The target was a DUF192 domain-containing protein from Halobacteria.

Target sequence: MYPLDDTPFVHVEHRRNGTARTLASDVEVADGFLSKSLGLMFRRKIRDDYGLVFEFDSPDRRSLHMMFVPFPIDALWLVGEEVTKKKRLRGWVGIGFGLADRIVELPAGAADDVERGDTVRLVE

Starting minibinder sequence: DFMSAEIYAFLREVAARRPEVRAEAREIIDVLERAERTDDDDEVERLERRAEDLLEALMEYLN

Structure prediction before any mutation:
Amino acid sequence: MYPLDDTPFVHVEHRRNGTARTLASDVEVADGFLSKSLGLMFRRKIRDDYGLVFEFDSPDRRSLHMMFVPFPIDALWLVGEEVTKKKRLRGWVGIGFGLADRIVELPAGAADDVERGDTVRLVE
Amino acid sequence: DFMSAEIYAFLREVAARRPEVRAEAREIIDVLERAERTDDDDEVERLERRAEDLLEALMEYLN
Repeated sequence: MYPLDDTPFVHVEHRRNGTARTLASDVEVADGFLSKSLGLMFRRKIRDDYGLVFEFDSPDRRSLHMMFVPFPIDALWLVGEEVTKKKRLRGWVGIGFGLADRIVELPAGAADDVERGDTVRLVE
Repeated sequence: DFMSAEIYAFLREVAARRPEVRAEAREIIDVLERAERTDDDDEVERLERRAEDLLEALMEYLN
């Protein structure tokens, strides 16, 4: 068991120009290969306050696909806390490539106000 | 979700088993591989749109 390694309860926060808001309050973190590969596959929907976070050891070009995900999402690629890319990915066919050591997947619309260069982070 | 072997395995299977869309499946693979190698943001965006359009057409044909 990994009691001290478990992720604490976290929210996804967006910050720009001193203004902050919560993008997701029901957050799942995927830091293993299998959990990242599965992602949102085979789910029929996600809640409005849900977020899935992929964690990687270092920045690199990371690609996302929407095979077997029948609903759209907002995807954020992050290096550290900085947004390097935002893209609305269509269900089934959406594809995106970006530089990231962390990816945040949110319900479509949740990242409407997020821009490249903004701060997005996990907060307790 | 995180791109791994699944989408390439699917496309290779389509190319192997469906002669009438083999060229299309192979084109999608080529576009995805080029996008993985490209550092230019505008070119990446173009390749993403191309891959999405081709995949949408392929999925519609297979249904």

All structures and effects on binding were predicted computationally, and none was measured.

The first mutant was M3S+A51G+E52D. Binder M3 had lain against target S63 and H65, and binder A51 had grazed target I95. Binder E52 had formed a salt bridge with target K87 and a hydrogen bond to the I95 backbone. The predicted effect on binding was strongly unfavorable, and the starting design remained the incumbent, or best design so far. The mutant could not be placed reliably on the target, so the loss could not be traced to any one mutation.

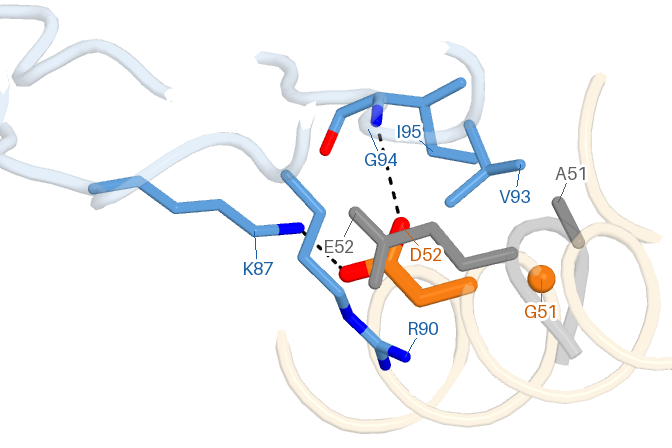
E52D and A51G near target K87 and I95, with old side chains in gray, new ones in orange and target residues in blue. Only one of the repeated predictions is pictured each time, with dashes for its possible hydrogen bonds; the discussion ignores those that don't recur across predictions.

D1F replaced the binder's N-terminal aspartate, which had hydrogen-bonded to the backbone of target L40, M41 and H65 while lying near the like-charged E105. The modelled grip neither tightened nor loosened, and the incumbent stayed. F1 rested against target L38, M41, L64 and H65, so nonpolar contact and relief of repulsion may have offset the lost hydrogen bonds.

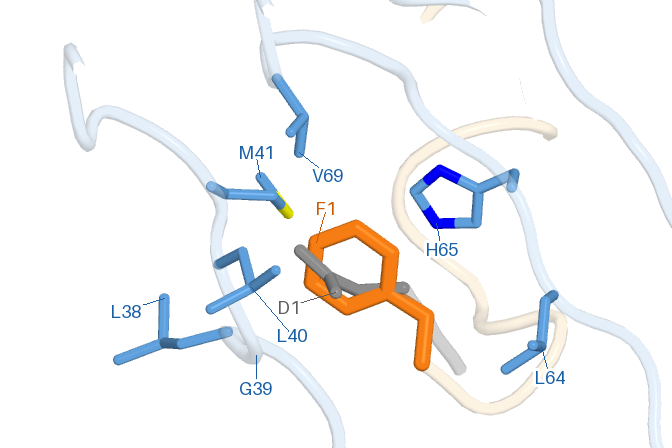
D1F beside target L38, M41, L64 and H65.

M59L altered a residue in the binder's third helix that had contacted target W92. Predicted binding strength was higher than for the incumbent, and the mutation was carried forward. L59 now met target M67, as did binder L55. The branched leucine probably seated this end of the helix better against the nonpolar methionine.

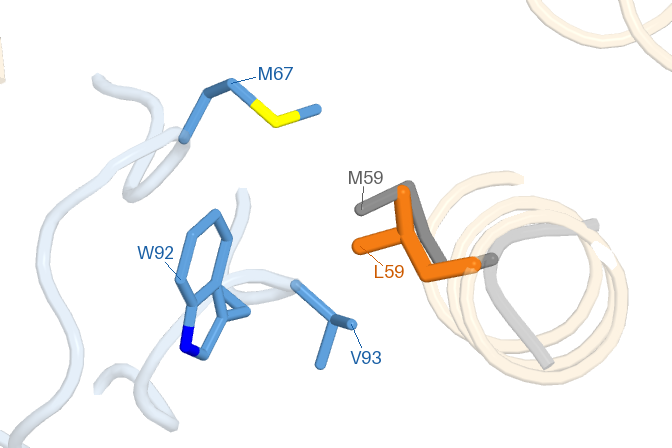
M59L with target M67, W92 and V93.

I7F enlarged a first-helix residue that had leaned on target H65. Relative to the incumbent, it gave an equivalent binder in the prediction and was not kept. F7 reached both H65 and M67 of the target, but the ring apparently offered no net advantage over isoleucine.

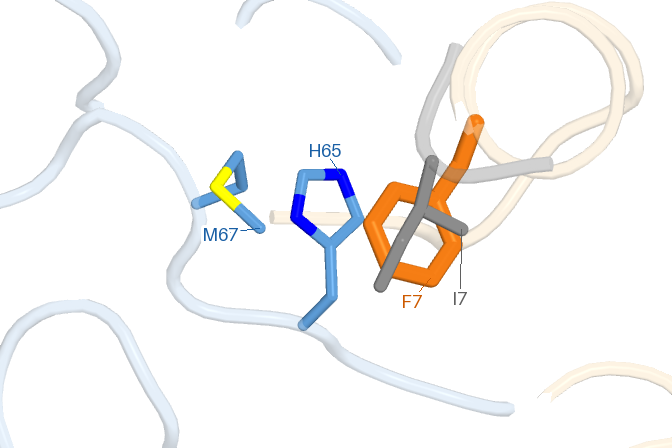
I7F next to target H65 and M67.

E48D shortened a third-helix glutamate that had formed salt bridges with target K85 and K87 and a hydrogen bond to the F97 backbone. Computed engagement of the target waned sharply. D48 kept the salt bridges but lost the hydrogen bond, and binder L55 parted from target M67. Charge alone thus seemed insufficient without the reach of glutamate.

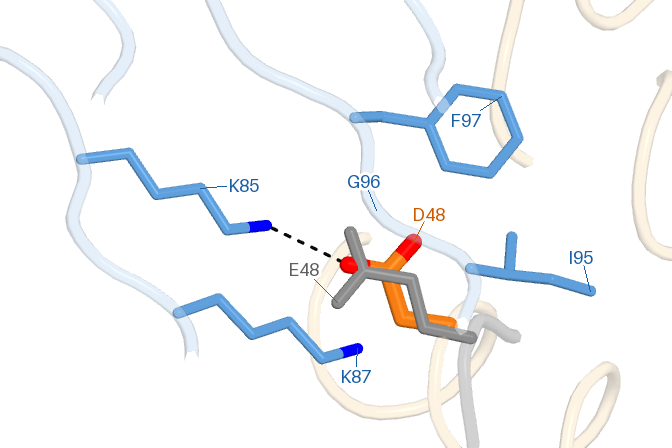
E48D facing target K85, K87 and F97.

E52G removed the binder side chain that had paired with target K87, covered G94 and I95, and bonded to the I95 backbone. Its effect on binding was computed to be strongly unfavorable. G52 only skimmed the target, and a new salt bridge from binder D53 to target R90 did not compensate. The loss of a polar anchor was the likely cause, perhaps compounded by glycine's tendency to destabilize helices.

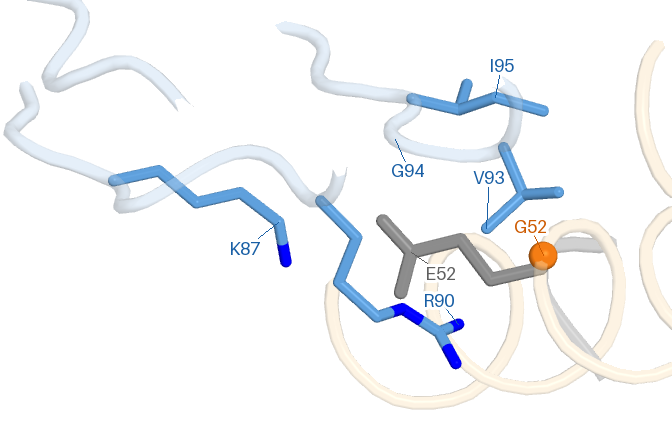
E52G near target K87, G94 and I95.

F2M+E6D+E48D combined the shorter acid at position 48 with mutations of binder F2, which had contacted target K36, F54 and F56, and binder E6, which had brushed target S37. The predicted grip loosened greatly. M2 met target F54 and L64, while D6 remained peripheral. D48 kept its salt bridges and, this time, the bond to the target F97 backbone. The contacts therefore did not readily explain the loss, although E48D alone had fared similarly.

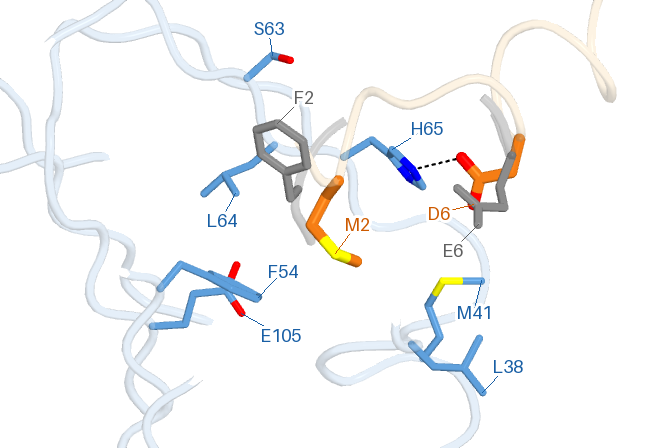
F2M and E6D near target F54, L64 and H65.

In M3H+A35F+E48Y, the original M3 had contacted target S63 and H65, A35 had touched target F97 and bonded through its backbone to R61, and E48 had paired with the target lysines. Modelled binding strength was far lower than for the incumbent. H3 and Y48 hydrogen-bonded to target S63, and F35 spread over target R61 to S63 and F97. The salt bridges at position 48 disappeared, as did contacts from binder E36, and these losses plausibly outweighed the gains.

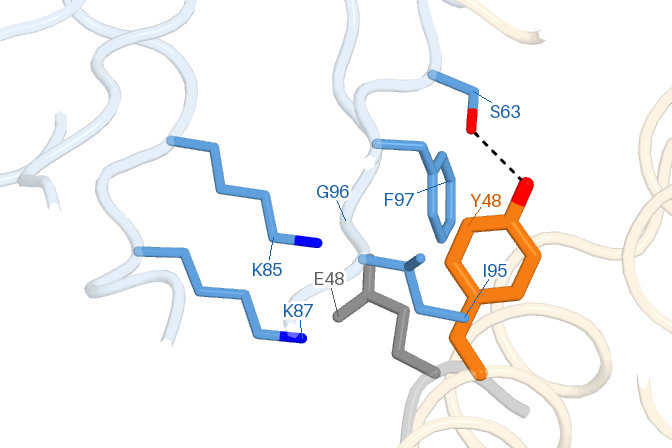
E48Y among target S63, K85, K87 and F97.

A35G removed the second-helix methyl group that had rested on target F97. Relative to the incumbent, it gave a better predicted binder and was retained alongside M59L. G35 hardly touched F97, and binder positions 35 and 38 lost their backbone bonds to target R61. However, binder E36 gained contact with target S63, and binder E48 with target K87. The smaller residue may have let its neighbors settle more favorably, although the contacts gave no clear explanation.

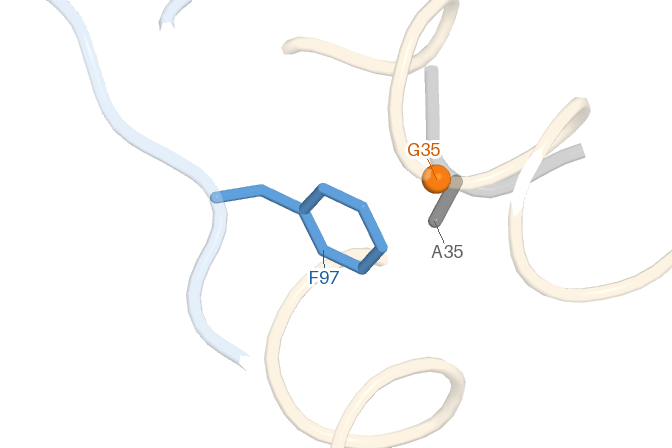
A35G beside target F97.

E6P introduced proline early in the binder's first helix, where glutamate had only grazed target S37. Predicted engagement persisted essentially unchanged, and the incumbent stood. P6 gained contact with target M41. Proline is often tolerated in the first turn of a helix, which may explain why it cost nothing here.

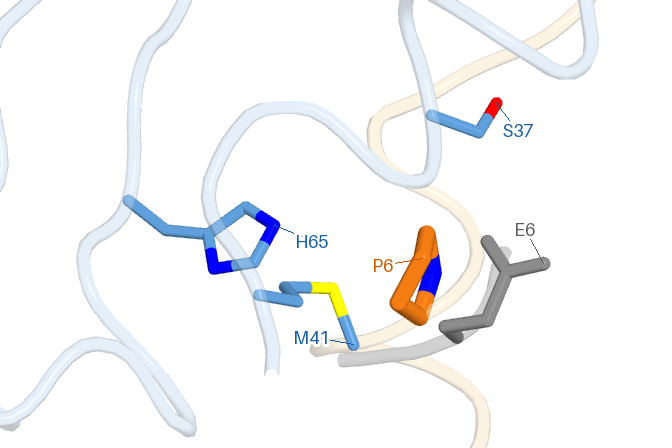
E6P with target S37, M41 and H65.

E36W+E48Y+E56W exchanged three binder acids for aromatic residues. E36 had contacted target R61, S63 and F97, E48 had bridged target K85 and K87, and E56 had paired with target R90. The computed verdict on binding was strongly unfavorable. No dependable bound arrangement emerged. Lost charge pairing and added bulk were both plausible causes, but the mutations could not be judged separately.

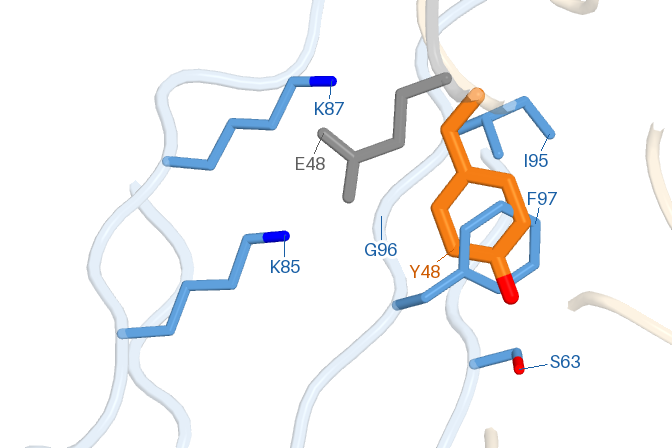
E48Y near target K85, K87 and F97, with the mutant laid onto the incumbent's pose.

I7Y+R37D+E48R changed I7, which had contacted target H65 and M67, and R37, which had brushed target R61, while reversing the charge facing the target lysines. The modelled grip loosened markedly. Y7 retained only the H65 contact, and D37 stayed marginal. R48 brought positive charge close to target K87, and binder D41 and E52 lost their salt bridges to target R116 and K87, respectively. Disrupted charge pairing along the third helix probably contributed.

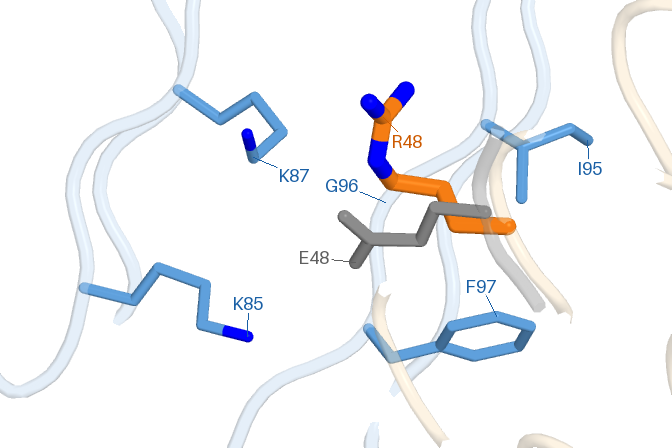
E48R facing target K85, K87 and F97.

I7L rearranged the branching of the binder side chain lying against target H65 and M67. Predicted binding strength was level with the incumbent, which was kept. L7 touched the same residues, suggesting, as I7F had, that this site accepted several nonpolar shapes.

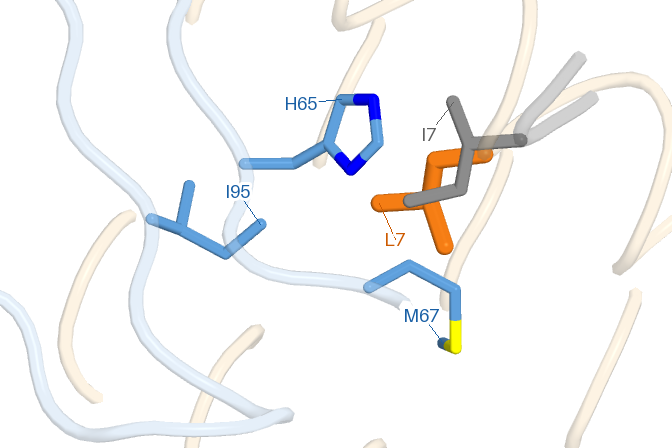
I7L beside target H65, M67 and I95.

E6P+I7L+V44I joined the mutations near target S37, H65 and M67 with one at binder V44, which had contacted target F97. Relative to the incumbent, the mutant was computed to be an equivalent binder and was not adopted. P6 met target M41, while L7 and I44 kept their predecessors' partners. Gains such as a salt bridge from binder D39 to target R61 may have been balanced by binder M3 losing its packing against target S63 and H65.

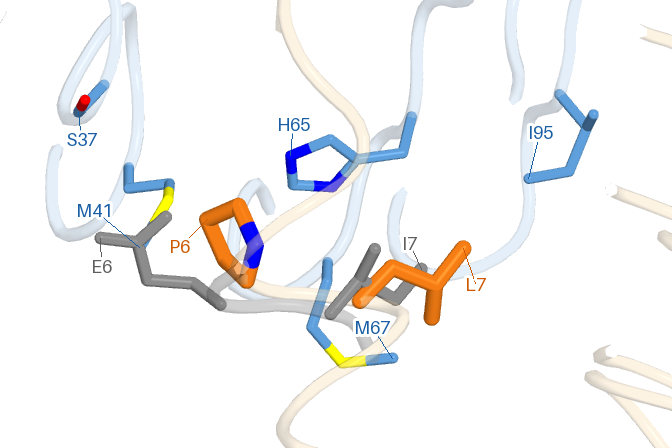
I7L and E6P near target M41, H65 and M67.

F2G removed the binder ring that had nestled against target K36, F54 and F56. Modelled engagement held steady, and the incumbent remained. The G2 backbone and binder S4 hydrogen-bonded to target H65, and binder E6 reached target M41. The N-terminal segment appeared adaptable enough to make up for the missing ring.

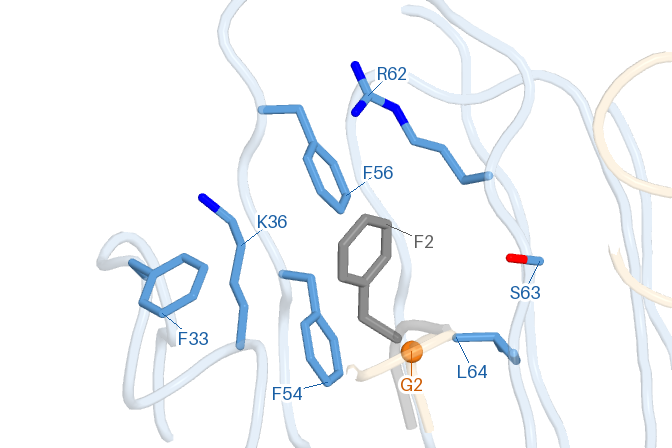
F2G near target K36, F54 and F56.

E36K reversed the charge of a binder residue that had lain on target S63 and F97 and bonded through its backbone to R61. The predicted effect on binding was neutral, and the mutation was not kept. The lysine made only glancing contact with those residues, which suggested that the glutamate was dispensable.

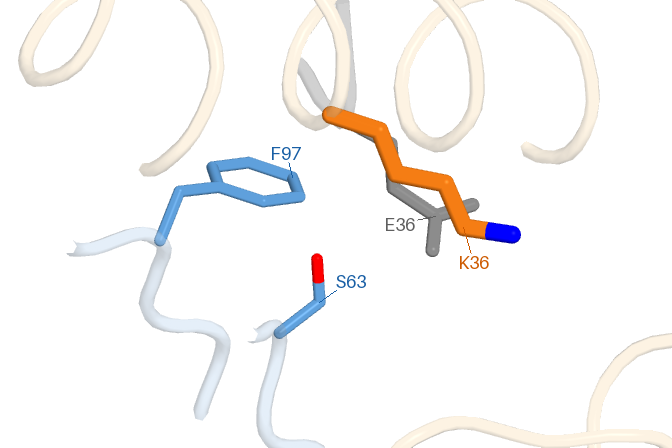
Binder mutation E36K beside target S63 and F97.

S4L+E6P+I7L altered the start of the first helix, where S4 had grazed target F33 and S37, E6 had grazed S37, and I7 had contacted target H65 and M67. The predicted grip tightened, and the mutant became the incumbent. L4 lay against target S63 and H65, P6 met target M41, and L7 kept the isoleucine's partners. The N-terminus also shifted, with binder D1 bonding to target S63 instead of L40 and M41, and binder F2 reaching target F33. Since E6P and I7L had been neutral earlier, the added packing by L4 was a likely contributor, but S4L was never tested alone and may have depended on them.

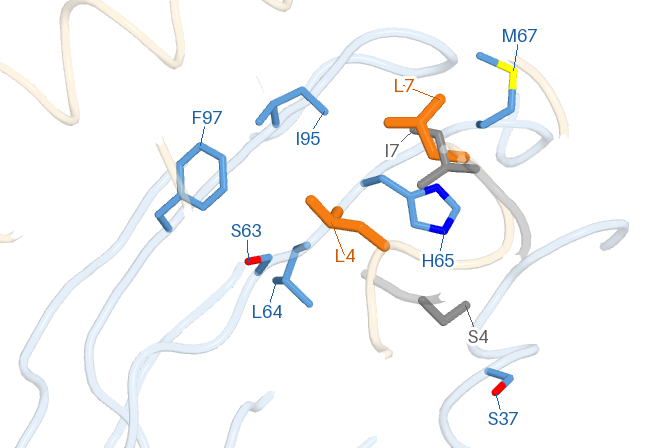
I7L and S4L with target S63, H65 and M67.

M3V+E48W+E52F replaced binder M3, by then against target F54 and F56, and both glutamates that had paired with target K87 and bonded to the target backbone. Computed binding strength was far below that of the incumbent. No credible complex was obtained, so new contacts could not be assigned. The aromatic residues could not supply the glutamates' salt bridges, a probable factor given the earlier single mutants at these positions.

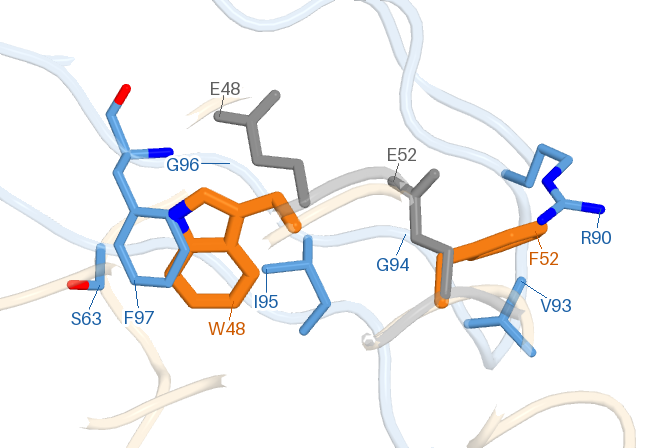
E48W and E52F near target G94, I95 and F97, with the mutant laid onto the incumbent's pose.

The best design overall carried S4L+E6P+I7L+A35G+M59L. It was predicted to bind far better than the starting design, and its interface was modelled with confidence.

Final sequence: DFMLAPLYAFLREVAARRPEVRAEAREIIDVLERGERTDDDDEVERLERRAEDLLEALLEYLN

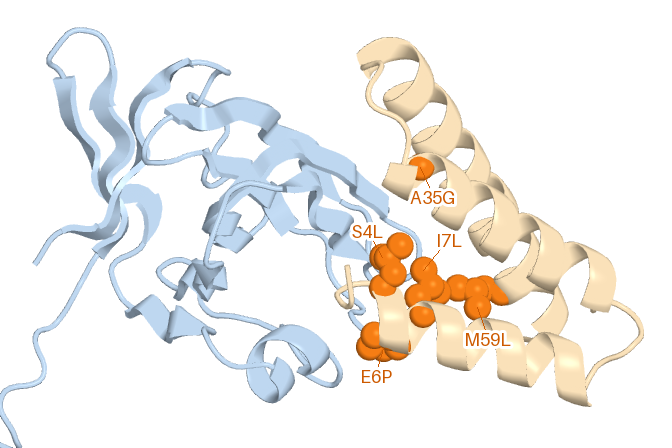
The final complex, with the target in pale blue, the binder in pale orange and side chains that differ from the start as orange spheres.

Above all, the predictions favored glutamate at binder positions 48 and 52. E48 paired with target K85 and K87 and bonded to the F97 backbone, while E52 paired with K87 and bonded to the I95 backbone. Every mutant that shortened or removed either side chain, reversed its charge or made it aromatic fared far worse, so these were the changes to avoid, although only E48D and E52G were tested alone. Binder D41 and E56 extended the charge pairing to target R116 and R90, but their individual value was not established.

Around these acids, the predictions favored moderately sized nonpolar side chains: leucine at binder position 59 against target M67 and W92, and the combination of L4, P6 and L7 against target S63, M41, H65 and M67. At binder position 35, beside target F97, glycine was preferred to alanine. Binder positions 1, 2, 6, 7 and 36 tolerated the single mutations tried, and a larger aromatic side chain at position 1 or 7 brought no predicted gain in binding.